User: The target is the Chromosomal replication initiator DnaA C-terminal domain-containing protein from a Desulfobacteraceae bacterium, and the binder is a nanobody; both chains are numbered sequentially.

Target: MERRYQLEAMGYDFNTIVERISRIFKIAVKYILSPGKQPERVTARSVLAYWAVRELGISGTNIGKRLRISQSAVSRAVQRGEQLVSEHRLFLYDTRNA

Starting nanobody: QVQLVESGGGLVQAGGSLRLSCAASGRTSRISSAGWFRQAPGKERESVAAILLPMGFTHYADSVKGRFTISRDNSKNTVYLQMNSLKPEDTAVYYCAARGEFDLSLDGPWDYWGQGTQVTVSS

Predicted starting complex, target first:
Amino acid sequence: MERRYQLEAMGYDFNTIVERISRIFKIAVKYILSPGKQPERVTARSVLAYWAVRELGISGTNIGKRLRISQSAVSRAVQRGEQLVSEHRLFLYDTRNA
Amino acid sequence: QVQLVESGGGLVQAGGSLRLSCAASGRTSRISSAGWFRQAPGKERESVAAILLPMGFTHYADSVKGRFTISRDNSKNTVYLQMNSLKPEDTAVYYCAARGEFDLSLDGPWDYWGQGTQVTVSS
């Protein structure tokens, strides 16, 4: 079973990952969903773009509309987000039991 | 195993400043966030500030926002708390804490704790 279908079955969608990112970075949801230059917001939006596109399978066009950025900006954000998630071992599913 | 040692506490007059340090040793590559907590006599321990060590992003309790600054020097495995405009109500034992989670929230469990350093602010 593809990972995005497993996540959907567990109840993950765009809104739940936005809420998780809001908790991780202590940024209100409205600031994650709007453009901004602050490093914290740029970082949070990059992780969001990566999880939405690569884990949930949401199209880059859809994410560009939701974040109000171009498709090329989405592509760059997905790349940054992938590096951040890998480097810091961020998990979309926030309850990882050993 | 991570060990945390606080230093820099002491007696200071109201309106003064202090800088606390928290030196980490051991398997420090396993920690991703750090924080400062404090406990005044007869009160519950309360959160003060948190930092994401790789990026330096910070979060503060409302009572210290604008007066206290958390920072870090990753090359020294040390976290700092710069405390300015100190008030008598800032008097407490200050504790450094660290954890493996990449998370700025002040809630949840913290894996490693120091023994604390006393800060006393006289009026």

Both the structures and the effect of each sequence change are inferred from how a structure prediction model rates the interface; nothing here is measured. The first variant makes two edits to the starting design, L52V in CDR2 and D103Y in CDR3. How does it fare?

Advisor: It is predicted to be harmful, so the starting design stays the running best. There, the binder's L52 packs against the target's F25, while D103 only grazes the target's R23 and I24. With both edits in, the model no longer settles on a binding pose, so there are no new contacts to read. V52 is shorter than leucine and may cover F25 less well, but the two edits can't be separated.

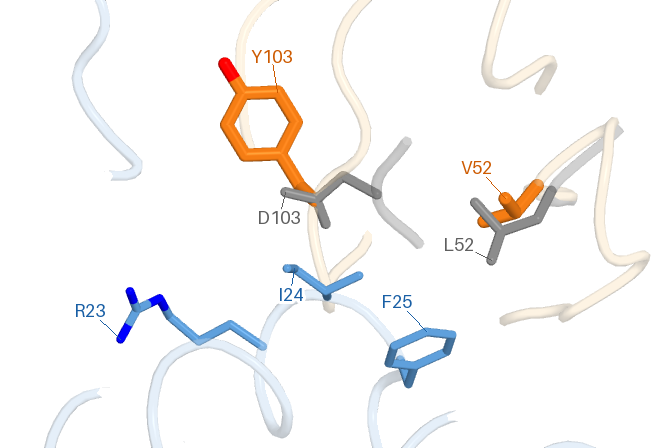
L52V and D103Y beside target residues R23, I24 and F25, with the old side chains in gray, the new ones in orange and the target in blue. Throughout, dashed lines are the polar contacts of just the one model drawn; a bond that most other predictions lack is treated as absent in the text.

User: What if position 52 takes a long, charged side chain instead: L52R, with D103Y alongside?

Advisor: This variant is predicted to be harmful too, and the starting design is kept. L52's greasy contact with the target's F25 has no reliable replacement, because the pose is again uncertain. Arginine brings a charge to a spot where leucine was resting on an aromatic ring, which is a plausible drawback. D103Y is common to both variants so far, so it may carry some or all of the blame.

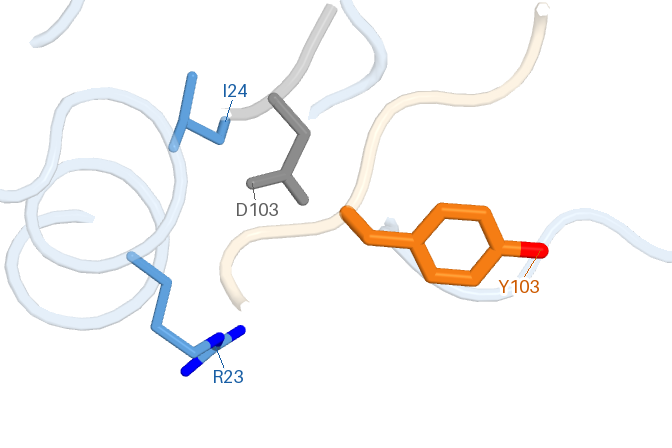
D103Y next to target residues R23 and I24.

User: Next, two edits swap hydrophobic side chains for polar ones: F57N in CDR2 and L104D in CDR3. What happens?

Advisor: The modelled interface deteriorates, and neither edit is carried forward. In the starting design F57 is a broad anchor, packing on the target's F25, P39, E40 and T43. L104 packs on F25 and K26, and its backbone hydrogen-bonds with the backbone of I24. The variant has no dependable pose. Small, polar asparagine and charged aspartate are both likely to be poor substitutes for that hydrophobic packing, though the pair doesn't show which loss matters more.

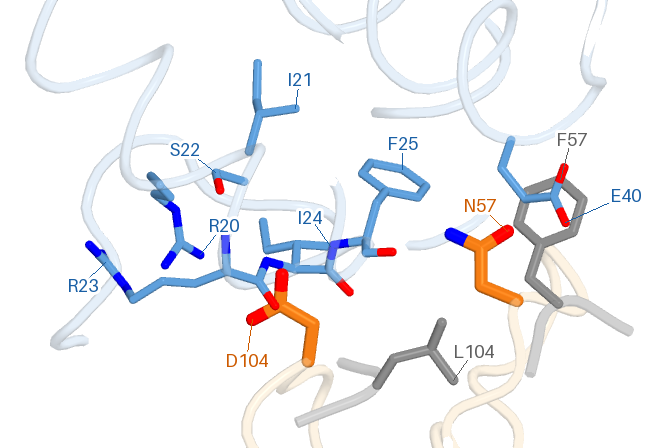
F57N and L104D among target residues including I24, F25 and E40.

User: And H59L in CDR2 with S105N in CDR3, still on the starting design?

Advisor: Predicted to be harmful, so both are dropped. H59 packs on the target's K26, and S105 lightly touches R23 and K26. After the edits the model can't place the binder with confidence. Leucine gives up the histidine's polar, aromatic ring beside K26, which may count against it, but the contacts don't settle the matter.

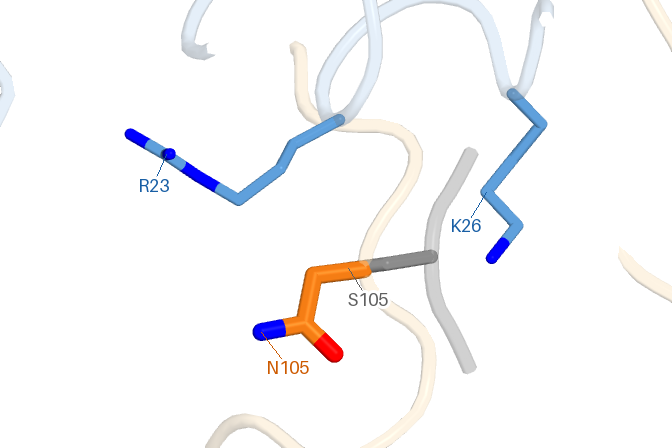
S105N near target residues R23 and K26.

User: Now S32E in CDR1 together with D103N in CDR3. Does a new acid in one loop, and one fewer in another, change much?

Advisor: It is predicted to be very helpful, and this variant becomes the running best, carrying both edits. S32 had no steady contact with the target; E32 hydrogen-bonds to H88 and packs on it. D103 merely brushed R23 and I24, whereas N103 packs on I24. M55 loses its packing on T43, evidently an affordable cost. A likely reason for the gain is that glutamate gives H88 a polar partner it lacked, but the share due to each edit is unknown.

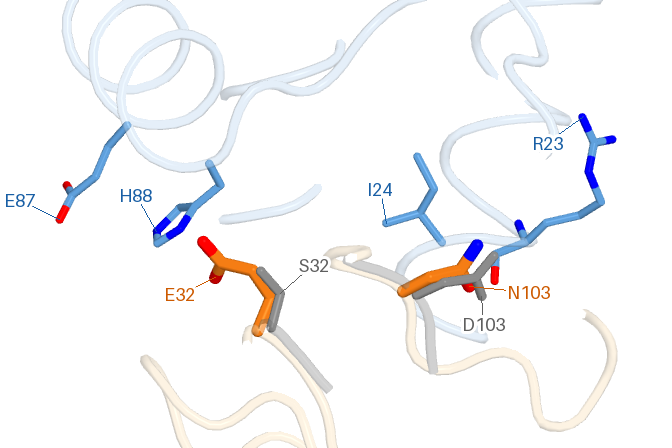
S32E and D103N with target residues R23, I24, E87 and H88.

User: On that running best, the next variant makes two CDR3 edits, E101R and P109K. Both add positive charge. What is the effect?

Advisor: Strongly harmful, by prediction; the running best is unchanged. E101 had no steady contact, but R101 comes close to the target's R20, and two positive charges repel. K109 finds no steady contact, just as P109 had none. Elsewhere, F102 loses its packing on I24. The repulsion at R20 is a reasonable suspect, with the caveat that P109K came along too.

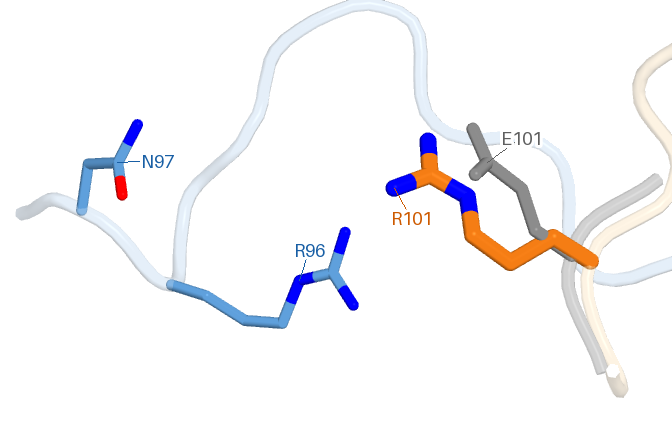
E101R shown with target residues R96 and N97.

User: What about F57L, which keeps position 57 hydrophobic, combined with P109F in CDR3?

Advisor: The modelled interface deteriorates sharply, and both edits are left out. F57 touched F25, P39, E40 and T43; L57 keeps only E40. F109 barely reaches R96. M55 regains T43, but L52 loses F25 and F102 loses I24. Leucine is smaller than phenylalanine and has no aromatic ring, so it probably can't span the same patch.

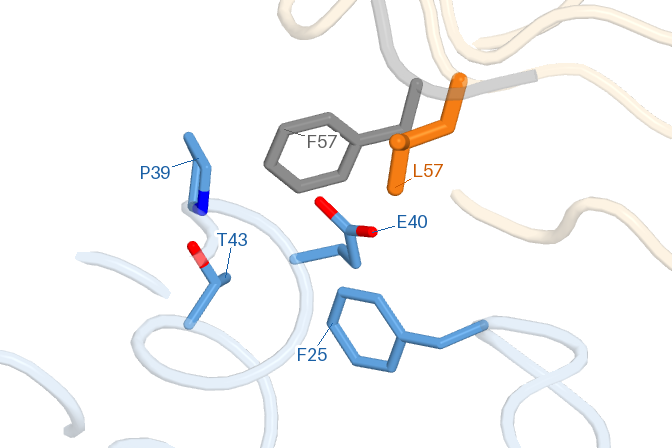
F57L with target residues F25, P39, E40 and T43.

User: Then P54K in CDR2 and S105D in CDR3, adding one charge of each sign?

Advisor: This one is predicted to be helpful, and the running best now includes P54K and S105D. K54 packs on the target's H88 just as P54 did. D105, like S105, only lightly touches R23, I24 and K26. M55 picks up T43 while L52 gives up F25. The contact list hardly explains the gain; one inference is that a negative charge at 105 suits the positive R23 and K26 nearby.

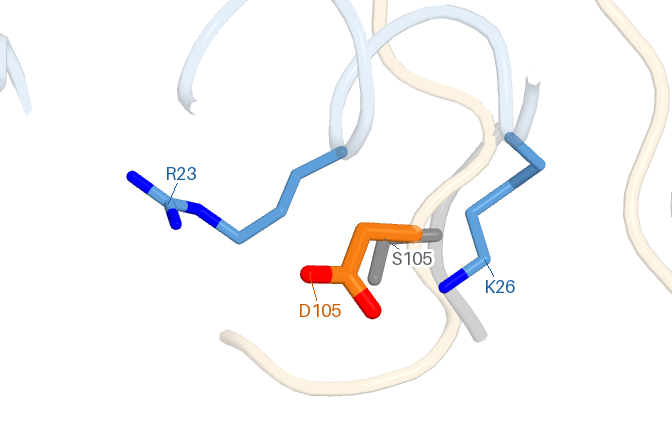
S105D beside target residues R23 and K26.

User: H59T in CDR2 and L104F in CDR3 come next. Can position 104 take a bigger hydrophobic group?

Advisor: The pair is predicted to be severely harmful, so H59 and L104 stay. The running best has H59 packing on K26, and L104 packing on F25 and K26 with its backbone bond to I24. None of this can be traced in the variant, whose pose is unreliable. Threonine is smaller than histidine and phenylalanine bulkier than leucine, so either could upset the fit.

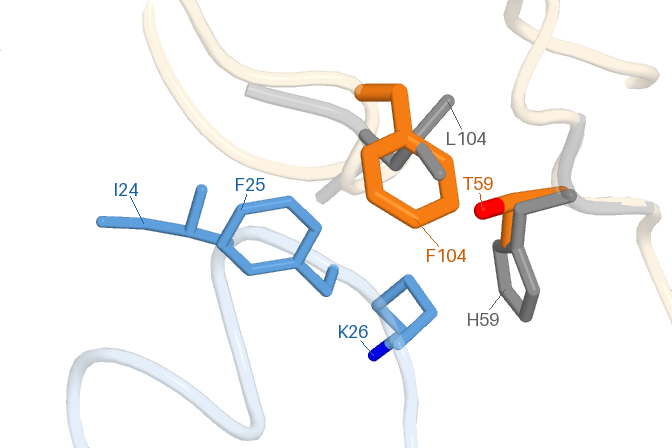
H59T and L104F near target residues I24, F25 and K26.

User: Try L104F with a different partner, E32Y in CDR1.

Advisor: The predicted effect is again very harmful, and E32 is retained. Here the binder adopts a different pose. E32's hydrogen bond to H88 gives way to Y32 bonding to the backbone of F25 and packing on K26 and E40. F104's backbone now hydrogen-bonds to the target's Y31 instead of pairing with I24. New contacts form, yet the rearranged interface rates far lower. Perhaps the bulkier F104 no longer fits the original arrangement, but E32Y could equally drive the shift.

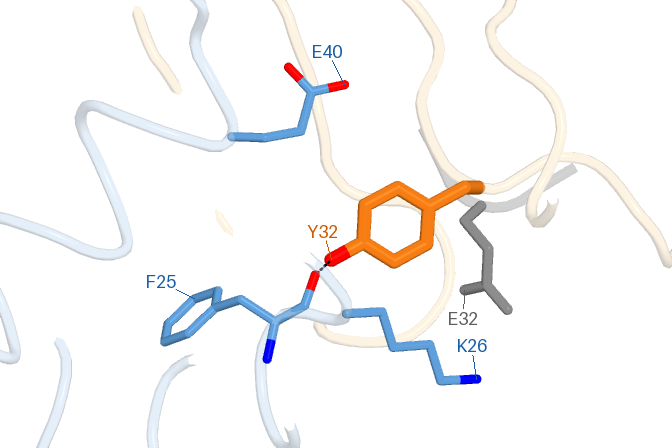
E32Y with target residues F25, K26 and E40.

User: And L104F with D105S, which returns position 105 to its original serine?

Advisor: Markedly harmful, according to the model, so L104 and D105 are kept. The pose is too uncertain to show what replaces L104's contacts with I24, F25 and K26, or D105's light touches on R23, I24 and K26. Serine removes the negative charge facing those basic residues, a plausible loss, but L104F confounds the comparison.

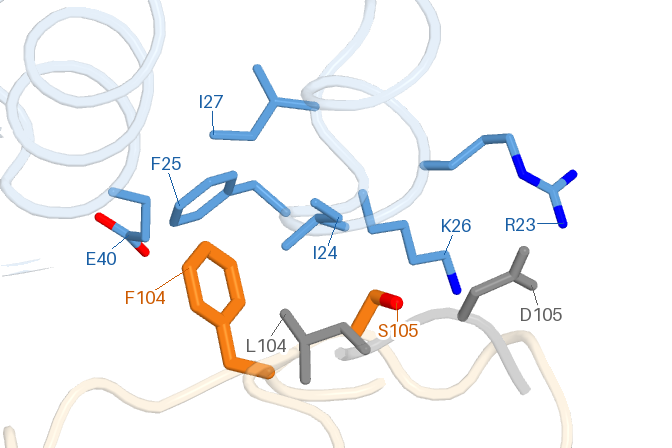
L104F and D105S around target residues including R23, I24, F25 and K26.

User: Methionine is closer to leucine in character. How does L104M do with R30E in CDR1?

Advisor: It is predicted to be highly damaging, and the running best stands. M104 keeps the backbone bond to I24 and the packing on F25 but loses K26. E30 only skims R89, as R30 did. There are apparent gains: E32 packs on R89 and bonds to its backbone, and E101 forms a salt bridge with R20. The contacts alone don't explain so large a drop, though the lost K26 packing may contribute.

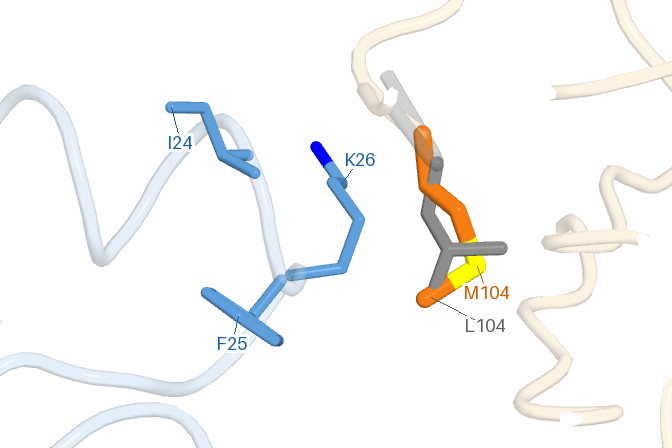
L104M with target residues I24, F25 and K26.

User: Then K54L in CDR2, with G100Q in CDR3?

Advisor: The modelled interface becomes much worse, so K54 and G100 remain. On paper little is lost: L54 still packs on H88, and Q100 packs on R89 where G100 barely reached it. Nothing in these contacts accounts for the result. Leucine does lack lysine's positive charge, but whether that matters can't be told from this pair.

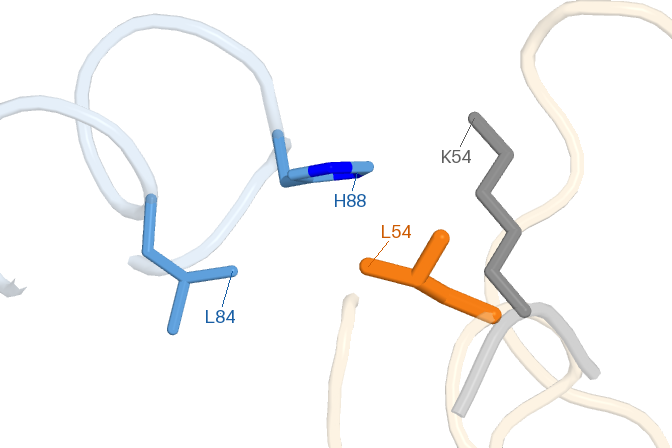
K54L beside target residues L84 and H88.

User: What if position 54 becomes acidic, K54E, while F102Y adds a hydroxyl group in CDR3?

Advisor: Predicted to be profoundly harmful; neither edit is adopted. K54 packs on H88, and F102 is a major hydrophobic contact, packing on I24, F25, H88 and L90. The variant yields no trustworthy pose. Tyrosine's polar hydroxyl may sit badly among the hydrophobic residues around F102, while K54E reverses a charge. Either could be responsible.

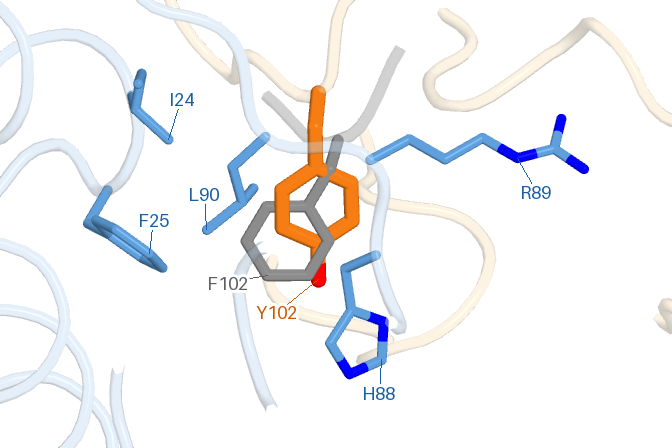
F102Y surrounded by target residues I24, F25, H88, R89 and L90.

User: Now F57L and L104F together, a larger group for a smaller one and the reverse.

Advisor: A heavy loss is predicted, and F57 and L104 are both kept. F57 covers F25, P39, E40 and T43, while L104 also leans on F25, so the edits disturb neighbouring parts of one hydrophobic patch. The model finds no stable placement. The swap in sizes evidently doesn't balance out, perhaps because each side chain is fitted to its own spot.

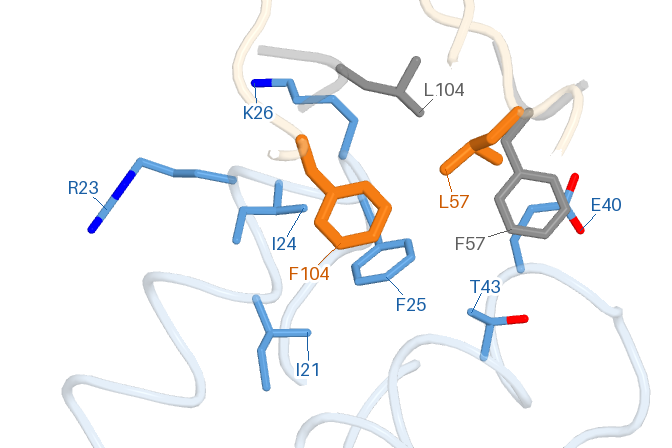
F57L and L104F with target residues including F25, K26, E40 and T43.

User: F57L with D105M in CDR3 instead?

Advisor: Also strongly harmful in the predictions, leaving the running best as it was. F57's wide contact can't be recovered from an unsettled pose, nor can D105's light touches on R23, I24 and K26. L57 offers less surface than phenylalanine, and M105 lacks the negative charge that suits a basic neighbourhood. Both are plausible causes, and they can't be untangled here.

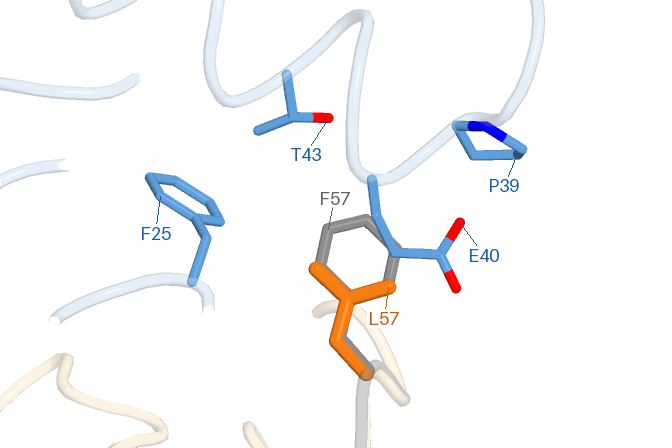
F57L near target residues F25, P39, E40 and T43.

User: Next, E32G in CDR1 and N103E in CDR3. What do those do to the running best?

Advisor: They are predicted to be very harmful, so E32 and N103 stay in place. E32 hydrogen-bonds to H88 and packs on it; glycine has no side chain to do either. N103 packs on I24, and the charged E103 is probably less at home against that hydrophobic residue. The pose itself is no longer clear, so the individual contributions stay open.

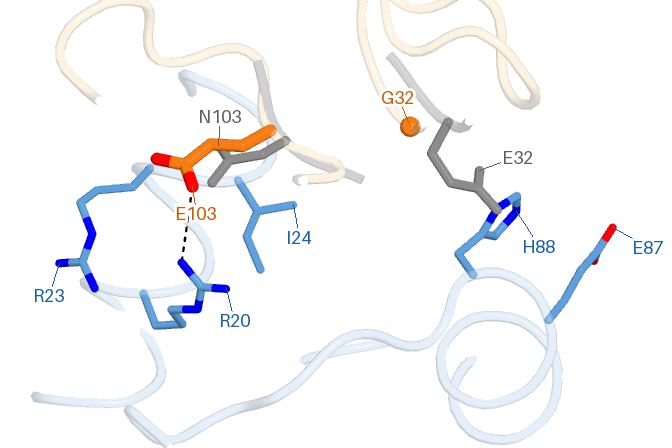
E32G and N103E with target residues R20, R23, I24, E87 and H88.

User: M55L in CDR2 with G108R in CDR3?

Advisor: The pair is predicted to be helpful, and both edits join the running best. M55 packed on the target's T43 and L84; L55 barely touches T43, so that side appears weaker. G108 had no steady contact, whereas R108 forms a salt bridge with D94, despite lying near the like-charged R96. The new salt bridge is the likelier source of the gain, though M55L was never tested apart from it.

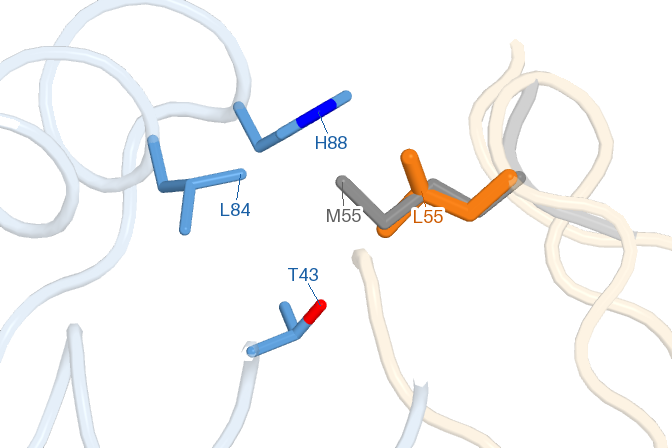
M55L with target residues T43, L84 and H88.

User: On this updated running best, consider N103Y with R108N, both in CDR3.

Advisor: The modelled interface deteriorates badly, and the running best is retained. Y103 does gain contacts: it hydrogen-bonds to R20 and packs on R23 and I24, where N103 packed on I24 alone. But N108 only brushes R96, and the salt bridge between R108 and D94 is gone. Asparagine carries no charge to replace it, which may explain much of the loss, although N103Y could also contribute.

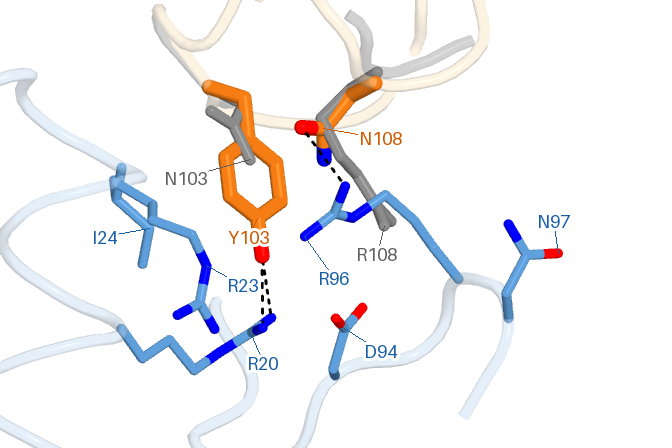
N103Y and R108N among target residues including R20, R23, I24, D94 and R96.

User: Which design is best overall, then?

Advisor: The one carrying S32E, P54K, M55L, D103N, S105D and G108R. Its modelled interface is far better than the starting design's, and its predicted pose is confident. One possible blemish is that the binder's E101 lies close to the target's D94, and both are negative.

Best design: QVQLVESGGGLVQAGGSLRLSCAASGRTSRIESAGWFRQAPGKERESVAAILLKLGFTHYADSVKGRFTISRDNSKNTVYLQMNSLKPEDTAVYYCAARGEFNLDLDRPWDYWGQGTQVTVSS

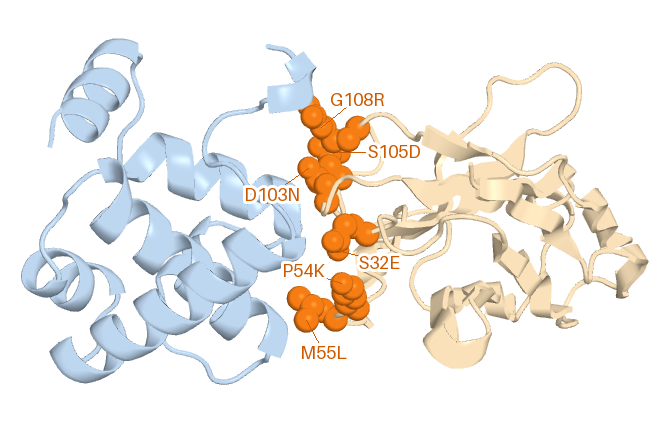
The whole complex, with the target in pale blue, the nanobody in pale orange and the side chains that differ from the start as orange spheres.

User: What does this target want from a binder?

Advisor: The predictions favor a hydrophobic core with charged and polar contacts around it. F57 and F102 should stay phenylalanine: F57 spans F25, P39, E40 and T43, and F102 reaches I24, F25, H88 and L90. Leucine fails in every pairing tried at 57, and tyrosine fails in its one trial at 102. L104 should stay leucine; phenylalanine, methionine and aspartate all accompany losses. L52 on F25 and H59 on K26 also look worth keeping, on thinner evidence.

Around that core, the predictions favor glutamate at 32 for H88, lysine at 54, asparagine at 103 against I24, aspartate at 105 near R23 and K26, and arginine at 108 for D94. They advise against tyrosine at 103, which appears only in losing variants, and against positive charge at 101, near R20. Almost all of this comes from paired edits, so each position's own share remains an inference. A new contact is also no guarantee: several variants gain contacts and are still predicted to be much worse.